Mutating an antibody Fv against a bacterial carbohydrate-binding protein

A tryptophan stands out in this site, set in a loop next to a strand surface rich in aromatic rings. The target is a carbohydrate-binding protein from a Bacillota bacterium, possibly a single domain of it. All structures and outcomes here are computed predictions, and none comes from an experiment.

Target: MDSVTPPKESIFKGDGVLVTPTPITAGEEVQVWYAGSLAKSGARQVFLHYGVGPGAWQQVRDIPMTQSSPSVWTCTIRAASGGRLEMCFHDGAGNWDNNFGKNWSYTIHTGLRQ

Starting Fv: VH: QVQLQESGPGLVKPSETLSLTCTVSGGSISNIVSLWGWIRQPPGKGLEWIGSIDDSGYALYNPSLKSRVTISVDTSKNQFSLKMNSMTAADTAVYYCARDETNIGQRLSSRQGAKFEYWGQGTLVTVSS VL: QSALTQPPSVSGAPGQRVAISCTGSSANIGGGYAVHWYQQLPRTAPKLLIYGNNNRPSGVPDRFSGSQSGTSASLVITGLQPEDEADYFCQSFDSSLYANVFGTGTKVTVL

Backbone model:
């Protein structure tokens, strides 16, 4: 998905995060959209902090997001080979949005090769 | 134990560039969520944050200094560095390097800003002819 | 014009209680940005004393406590000891500047 068009308003009325497509297939590119508390506070940069769960996160990465509108940030990542995609966000200044400690977590579906 | 040590010249001529290096021991600079900062303190005065950098080279600077400051990181040497151009007498200060303590935000939702738990001993830089 | 203002000095006798205020604004403390406190003994580097408004790092005595309300924060030292004589700095993040800011500093004198 190469679209920079922001998602519909109803999606952002949740917890401010959208991942597309869902369900996530291992090795698939996914688009992450963020309009949570850092964006609402006027953060001048936002990073996606993500890894592989459950439990202690593995293969942790930290990547800058692109601002697609004044209140919306986005980036593209490639899903790992399995487990769970675990995510939270920060502004590079020690301010974090981790969904009140819950983070954001999505099953990575391991599609068997045909 | 993590230890930080500043190194560089103690005397800089006006208009020249300050170059300082912070060497980290007892721990790794390659911590993905750690921030590595520079703070200065003019003699008898308060603390001023200069900027911070992560292990991937993404830096944030104090806007009052941004136009003349560059912070860099060399993870292979376990070091990070400060360059500050166009030094004047007003830049005379003790310069500290510090690590922002990495409580990974995965568990705490908070607006913490930087939390500097580990500090170098500081190095006095005097700007004089 | 400092973003965080502290009294220049406070004093107390051994065993007494002293309080140090840190006054900010809606751009920093009032915006929910945590307050950290540092102790600086003479001719030494600052040491983290309180973080996240009210948490003590390991090794900091429980006579040190922090609190936050509105746009201000406070550091309280109970049972004041001679070794507590130092400079104390608050720190927060300011979203208007998008910068870490330190308070103006307070010298604690033990009488």
């Amino acid at each position: 998905m190469d679209s920079v068009t922001p998602p519909k308003e109803s999606i952002f009325k949740g917890d401010g995060v959208l991942v597309t497509p869902t369900p996530i297939t291992a090795g698939e590119e996914v688009q992450v959209w963020y309009a949570g508390s850092l964006a609402k506070s006027g953060a001048r940069q936002v990073f996606l902090h993500y890894g592989v769960g459950p439990g202690a996160w593995q293969q942790v990465r930290d990547i800058p997001m692109t601002q697609s509108s004044p209140s919306v940030w986005t980036c593209t990542i490639r899903a790992a080979s399995g487990g769970r995609l675990e995510m939270c966000f920060h502004d590079g200044a020690g301010n974090w949005d981790n969904n009140f400690g819950k983070n954001w977590s999505y099953t990575i579906h391991t599609g068997l090769r045909q | 134990q993590v230890q930080l040590q500043e190194s560089g010249p103690g005397l800089v001529k006006p208009s020249e560039t300050l170059s300082l290096t912070c060497t980290v021991s007892g721990g790794s600079i390659s911590n993905i969520v750690s921030l590595w900062g520079w703070i200065r303190q003019p003699p008898g005065k308060g603390l001023e944050w200069i900027g911070s950098i992560d292990d991937s080279g993404y830096a944030l600077y104090n806007p009052s200094l941004k136009s003349r400051v560059t912070i860099s990181v060399d993870t292979s040497k376990n070091q990070f560095s400060l360059k500050m151009n166009s030094m004047t007498a007003a830049d005379t200060a003790v310069y500290y390097c510090a690590r922002d303590e990495t409580n990974i935000g995965q568990r705490l939702s908070s607006r913490q800003g930087a939390k500097f738990e580990y500090w170098g001993q500081g190095t006095l830089v005097t700007v004089s002819s | 014009q400092s973003a965080l203002t502290q009294p220049p000095s406070v004093s107390g006798a051994p065993g007494q209680r002293v309080a140090i205020s840190c006054t900010g604004s809606s751009a920093n403390i009032g915006g929910g940005y945590a307050v950290h406190w540092y102790q600086q003994l003479p001719r030494t580097a600052p040491k983290l004393l309180i973080y996240g408004n009210n948490n003590r790092p390991s090794g900091v005595p429980d006579r040190f406590s922090g609190s936050q309300s509105g746009t201000s924060a406070s550091l309280v030292i109970t049972g004041l000891q001679p070794e507590d004589e130092a400079d104390y700095f608050c720190q927060s993040f300011d979203s208007s500047l998008y910068a870490n800011v330190f308070g103006t500093g307070t010298k604690v004198t033990v009488l």

Numbering is sequential along each chain, not by an antibody scheme. Binder residues are marked heavy or light, and unmarked residues belong to the target. Initially, heavy CDR3 follows the backbone around the target's tryptophan, Trp96, heavy CDR2 faces Phe47, and light CDR3 reaches Arg44 and Asp91. The starting Fv is the first lead.

1. Heavy Leu60→Glu with light Tyr98→Phe is predicted to be severely damaging. Originally the leucine rests against Ala93, while the tyrosine contacts Ala43 and Arg44 and hydrogen-bonds to Asp91. The variant has no reliable pose, so blame cannot be divided between the new charge and the missing hydroxyl.

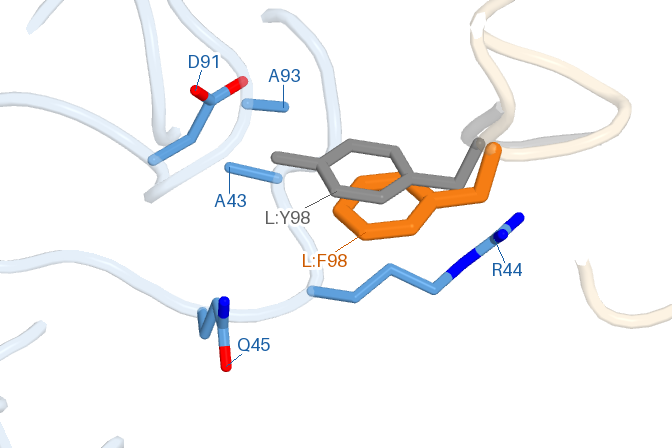
Light Tyr98→Phe near Arg44 and Asp91, laid onto the earlier pose, with the old side chain gray, the new orange and target residues blue. In every panel, a dashed line is a polar contact in that particular model; the description keeps to bonds found in a majority of the models.

2. Heavy Gln112→Thr with light Tyr98→Ile underperforms badly in silico, and again no pose is trustworthy. The glutamine only grazes Gly94 and Asn95, so losing the tyrosine's ring and hydroxyl is the likelier cause, though it is not isolated.

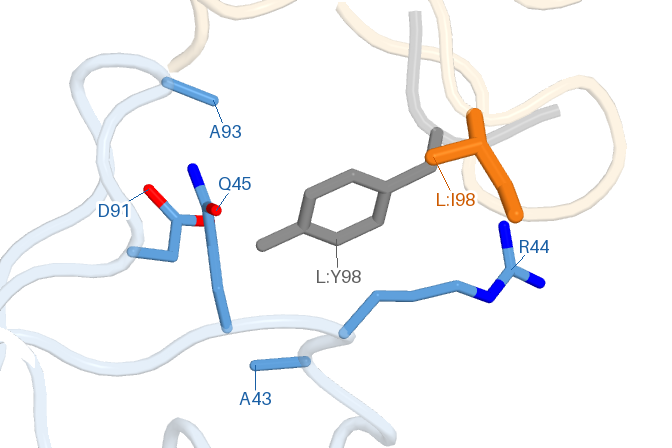
Light Tyr98→Ile near Arg44 and Asp91, laid onto the earlier pose.

3. Heavy Leu35→Ile is predicted to be advantageous and gives a new lead. Both side chains lie against Ala93, while heavy Tyr58 trades Pro64 for Gln45. The β-branched isomer may seat CDR1 better, but the contacts offer no clear explanation.

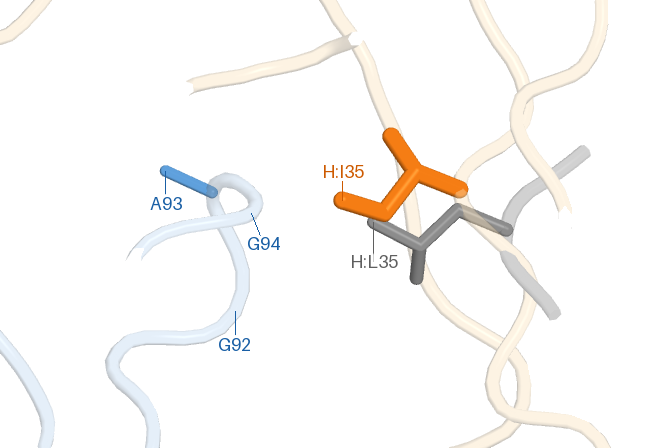
Heavy Leu35→Ile beside Gly92, Ala93 and Gly94.

4. With heavy Ile32→Ser, Asp54→Ile and Thr102→Pro, the modelled interaction gets much stronger, and all three are carried forward. Heavy Ile54 settles against Phe47 and Gly92, which the aspartate only skimmed. Heavy Pro102 adds a faint touch on Trp96, and heavy position 32 has no lasting contact before or after. Replacing a carboxylate with hydrocarbon beside an aromatic ring plausibly helps, although the gain belongs to the set.

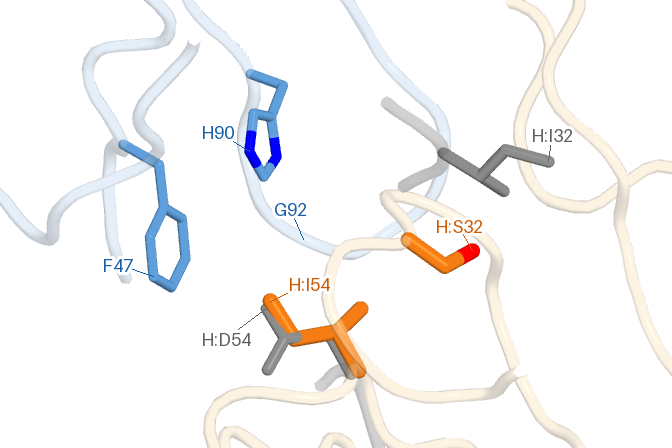
Heavy Asp54→Ile and Ile32→Ser, with Phe47, His90 and Gly92.

5. Heavy Gln106→Glu leaves predicted affinity about level, so the current lead stays. Either residue merely brushes Asn98, and such a peripheral charge can probably remain solvated.

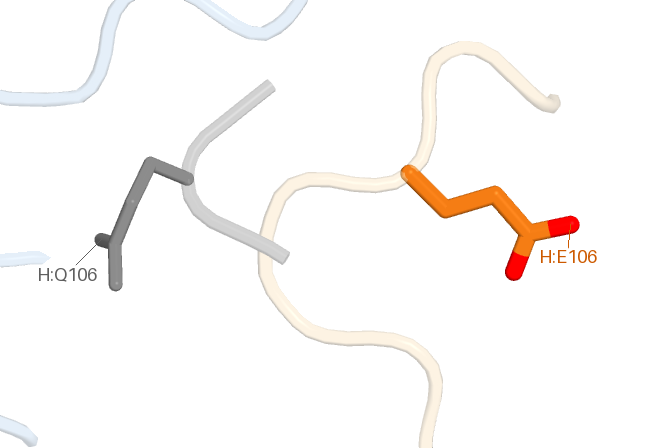
Heavy Gln106→Glu, with the old binder laid onto the new pose and no target residue near enough to draw.

6. The variant with heavy Ile54→Ser, heavy Leu60→Phe and light Phe93→Tyr is predicted to bind more weakly. The pose shifts: heavy Ser54 gives up Phe47 and Gly92, and heavy Phe60 leaves Ala93 to take them over. Light Tyr93 adds Asn95, but heavy Ile35 loses Ala93 and Gly94. Covering Phe47 from another position may cost the fit against this loop.

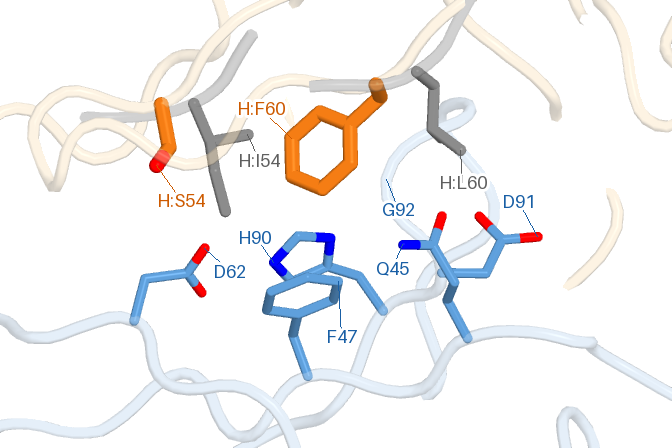
Heavy Leu60→Phe and Ile54→Ser near Phe47 and Gly92, with the old binder laid onto the new pose.

7. Heavy Ser110→Asp is predicted to be tolerated, without gain, and is not kept. The backbone hydrogen bond to Trp96 survives. Extra contact with that residue may be offset by bringing a negative charge close to Asp97.

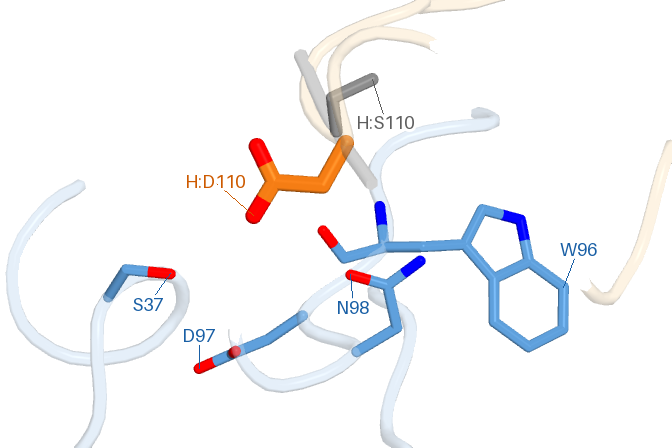
Heavy Ser110→Asp beside Ser37, Trp96 and Asp97.

8. Heavy Ile35→Pro performs much like the current lead in silico and is set aside. Proline preserves the contacts with Ala93 and Gly94, suggesting that another compact nonpolar residue can serve here. Heavy Ala114 gains a backbone bond to Ala93 as heavy Leu60 loses touch with it.

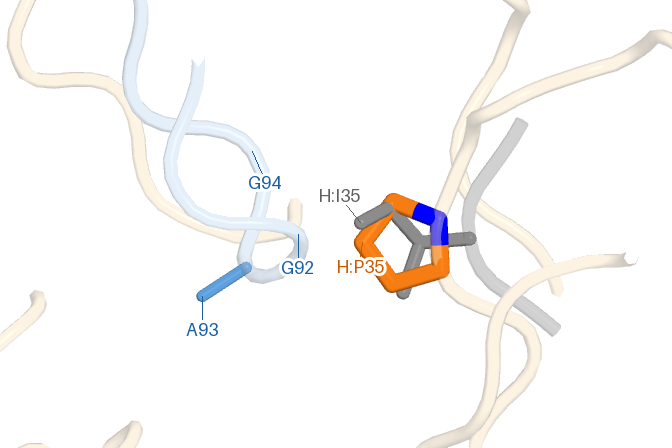
Heavy Ile35→Pro beside Gly92, Ala93 and Gly94.

9. Heavy Gly113→Pro makes little difference to the modelled interaction, and glycine stays. Its backbone hydrogen bonds to Gly94 and Asn95 disappear with proline, which lacks an amide hydrogen, as do those from heavy Ser110 to Trp96 and heavy Gln112 to Asn95. The contacts do not explain why this costs so little.

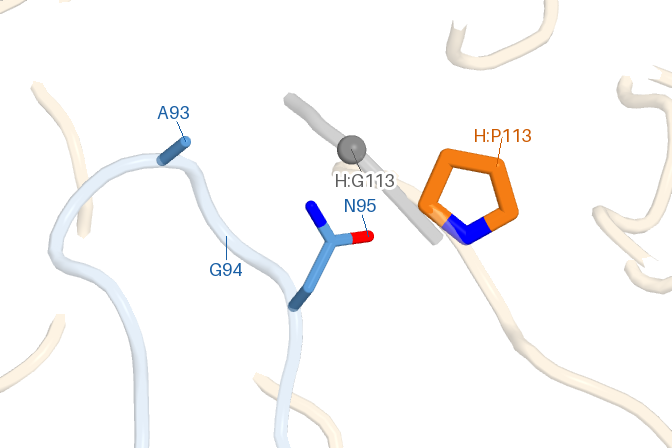
Heavy Gly113→Pro beside Ala93, Gly94 and Asn95.

10. Heavy Ser109→Asn is expected to be neutral and is not adopted. Serine lightly touches Asn98 and Phe100, and asparagine makes no persistent contact, so little seems to be at stake.

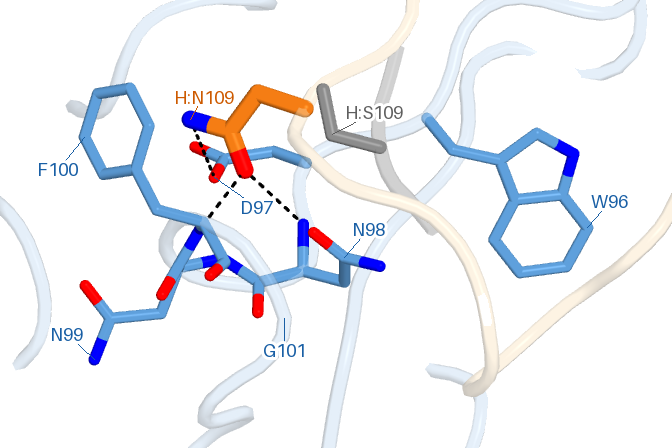
Heavy Ser109→Asn near Asn98 and Phe100.

11. Heavy Arg111→Lys leaves both predicted binding and the current lead unchanged. Lysine keeps the charge but drops the hydrogen bond to Ser41, which therefore appears to contribute little.

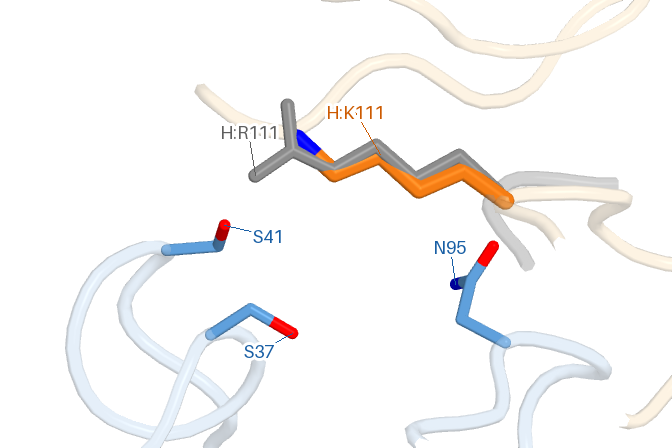
Heavy Arg111→Lys near Ser37, Ser41 and Asn95.

12. Heavy Val33→Gly with heavy Ile54→Val is expected to enhance affinity, and this variant becomes the current lead. Glycine relinquishes close contact with Asp62 and Trp96, while heavy Val54 still meets Phe47. Heavy Asn31 now lies against Val60 and Arg61 and hydrogen-bonds to the Asp62 backbone, perhaps because the smaller residues let CDR1 settle differently. Light Tyr98 loses its Asp91 bond but holds Arg44, hydrogen-bonding to its backbone.

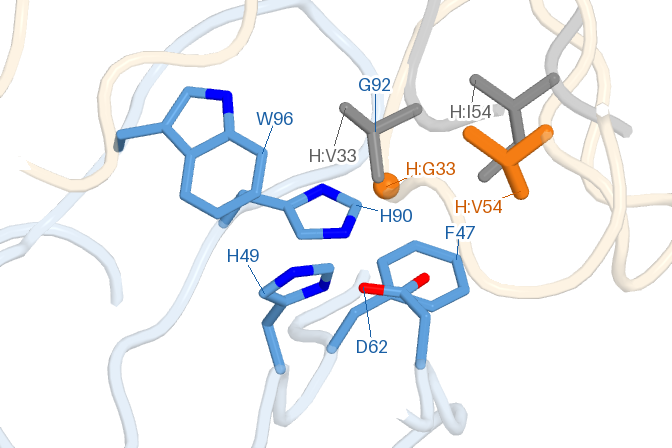
Heavy Val33→Gly and Ile54→Val, with Phe47, His49, Asp62 and Trp96.

13. Heavy Asn31→Ser with heavy Ile104→Pro underperforms in silico and is dropped. The shorter serine loses the hold on Val60, Arg61 and Asp62. Heavy Ile104 fills a pocket of His49, Trp57, Cys88 and Trp96; proline keeps the backbone bonds to Asn98 and Asn103 but no longer reaches Cys88 or Trp96. Either loss could account for the decline.

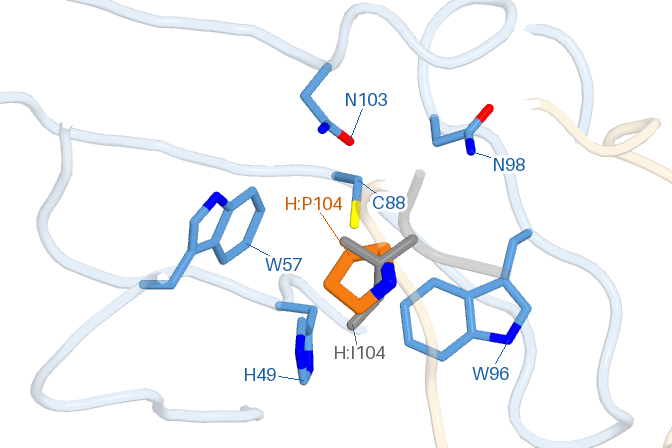
Heavy Ile104→Pro among His49, Trp57, Cys88 and Trp96.

14. Heavy Ser32→Thr with heavy Gln112→Asn is predicted to be tolerated but does not displace the current lead. Heavy position 32 remains marginal near His49. Heavy Asn112 keeps the bond to Asn95 and adds one to the Trp96 backbone, while heavy Ser110 loses its own, possibly an even exchange.

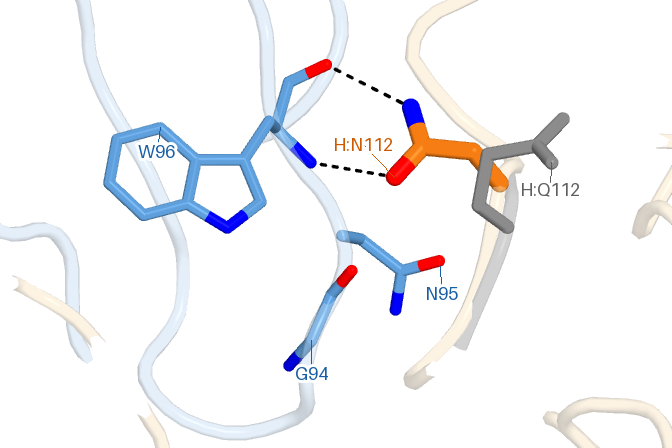
Heavy Gln112→Asn beside Gly94, Asn95 and Trp96.

15. The modelled interaction gets far weaker with heavy Asn31→Ser, heavy Gly33→Val and light Tyr98→Asn, which are discarded. Heavy Ser31 again loses the strand, and heavy Val33 meets His49 and Asp62 as heavy Val54 leaves Phe47. Light Asn98 touches Arg44 without bonding to its backbone. Several anchors seem to loosen together.

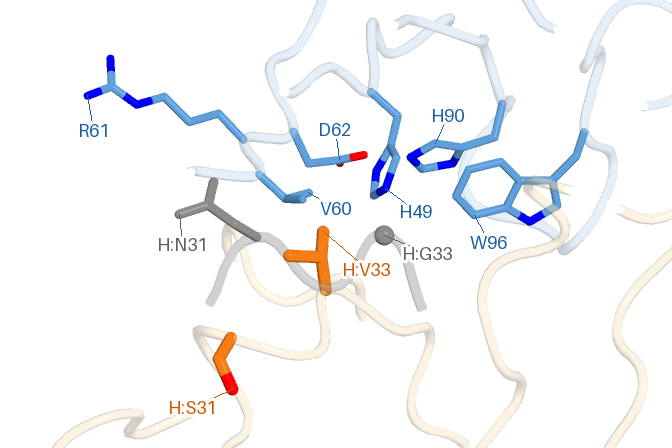
Heavy Gly33→Val and Asn31→Ser, with His49, Val60, Arg61 and Asp62.

16. Heavy Ser56→Phe, Tyr58→Ile and Asp100→His together are expected to reduce affinity sharply, and none is retained. Heavy Phe56 finds no stable partner, where serine grazed Phe47 and Pro64. Heavy Ile58 keeps Phe47 but swaps Gln45 for Pro64. Heavy His100 gains Gly94 and a hydrogen bond to Trp96, yet heavy Ile104 loses Cys88. The new contacts apparently cannot offset the lost ring and disturbed pocket.

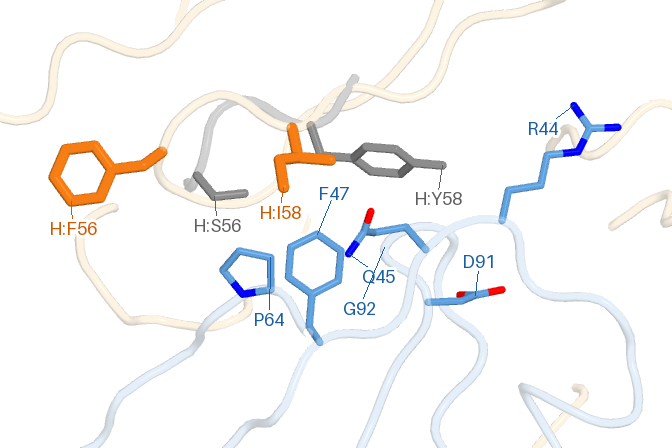
Heavy Tyr58→Ile and Ser56→Phe, with Gln45, Phe47 and Pro64.

17. Combining heavy Asn31→Tyr, heavy Ser109→Ala and light Tyr98→Phe gives a variant predicted to bind much more weakly. Heavy Tyr31 retains only Arg61, and light Phe98, lacking a hydroxyl, cannot bond to the Arg44 backbone as tyrosine does. Heavy Ala109 gives up just a slight touch on Trp96. The missing hydrogen bonds, along with heavy Ile104 withdrawing from Cys88 and Trp96, are plausible causes.

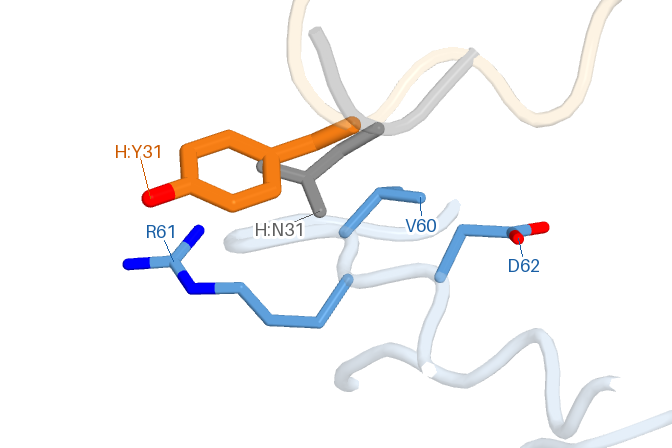
Heavy Asn31→Tyr beside Val60, Arg61 and Asp62.

The best design is variant 12, carrying heavy Ile32→Ser, Val33→Gly, Leu35→Ile, Asp54→Val and Thr102→Pro. It far outperforms the starting Fv in silico, with a confidently modelled interface.

Final Fv: VH: QVQLQESGPGLVKPSETLSLTCTVSGGSISNSGSIWGWIRQPPGKGLEWIGSIVDSGYALYNPSLKSRVTISVDTSKNQFSLKMNSMTAADTAVYYCARDEPNIGQRLSSRQGAKFEYWGQGTLVTVSS VL: QSALTQPPSVSGAPGQRVAISCTGSSANIGGGYAVHWYQQLPRTAPKLLIYGNNNRPSGVPDRFSGSQSGTSASLVITGLQPEDEADYFCQSFDSSLYANVFGTGTKVTVL

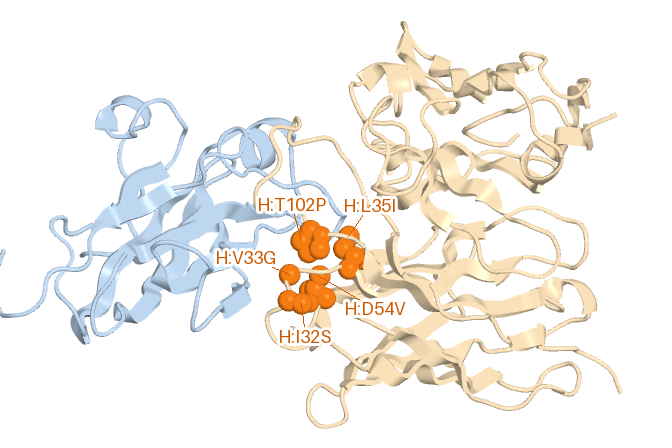
The final complex, with the target pale blue, the binder pale orange and side chains that differ from the start as orange spheres.

Against this target, the predictions favor nonpolar coverage edged by hydrogen bonds. They favor isoleucine at heavy 104 in the Trp96 pocket, a branched hydrophobe at heavy 54 and tyrosine at heavy 58 over Phe47, and isoleucine or proline at heavy 35, with heavy Leu60, against the Ala93 turn. At the edges, they favor heavy Asn31 bonding to the Asp62 backbone, a small residue at heavy 33, and light Tyr98 at Arg44. Heavy 106 and 109 to 113 accept some single or paired changes without predicted gain.

The changes to avoid are replacing light Tyr98 or heavy Asn31, shortening heavy Ile104, removing the ring at heavy 58, and putting polar residues at heavy 54 or 60. These cautions come from combined mutations, so each position's individual weight remains an inference.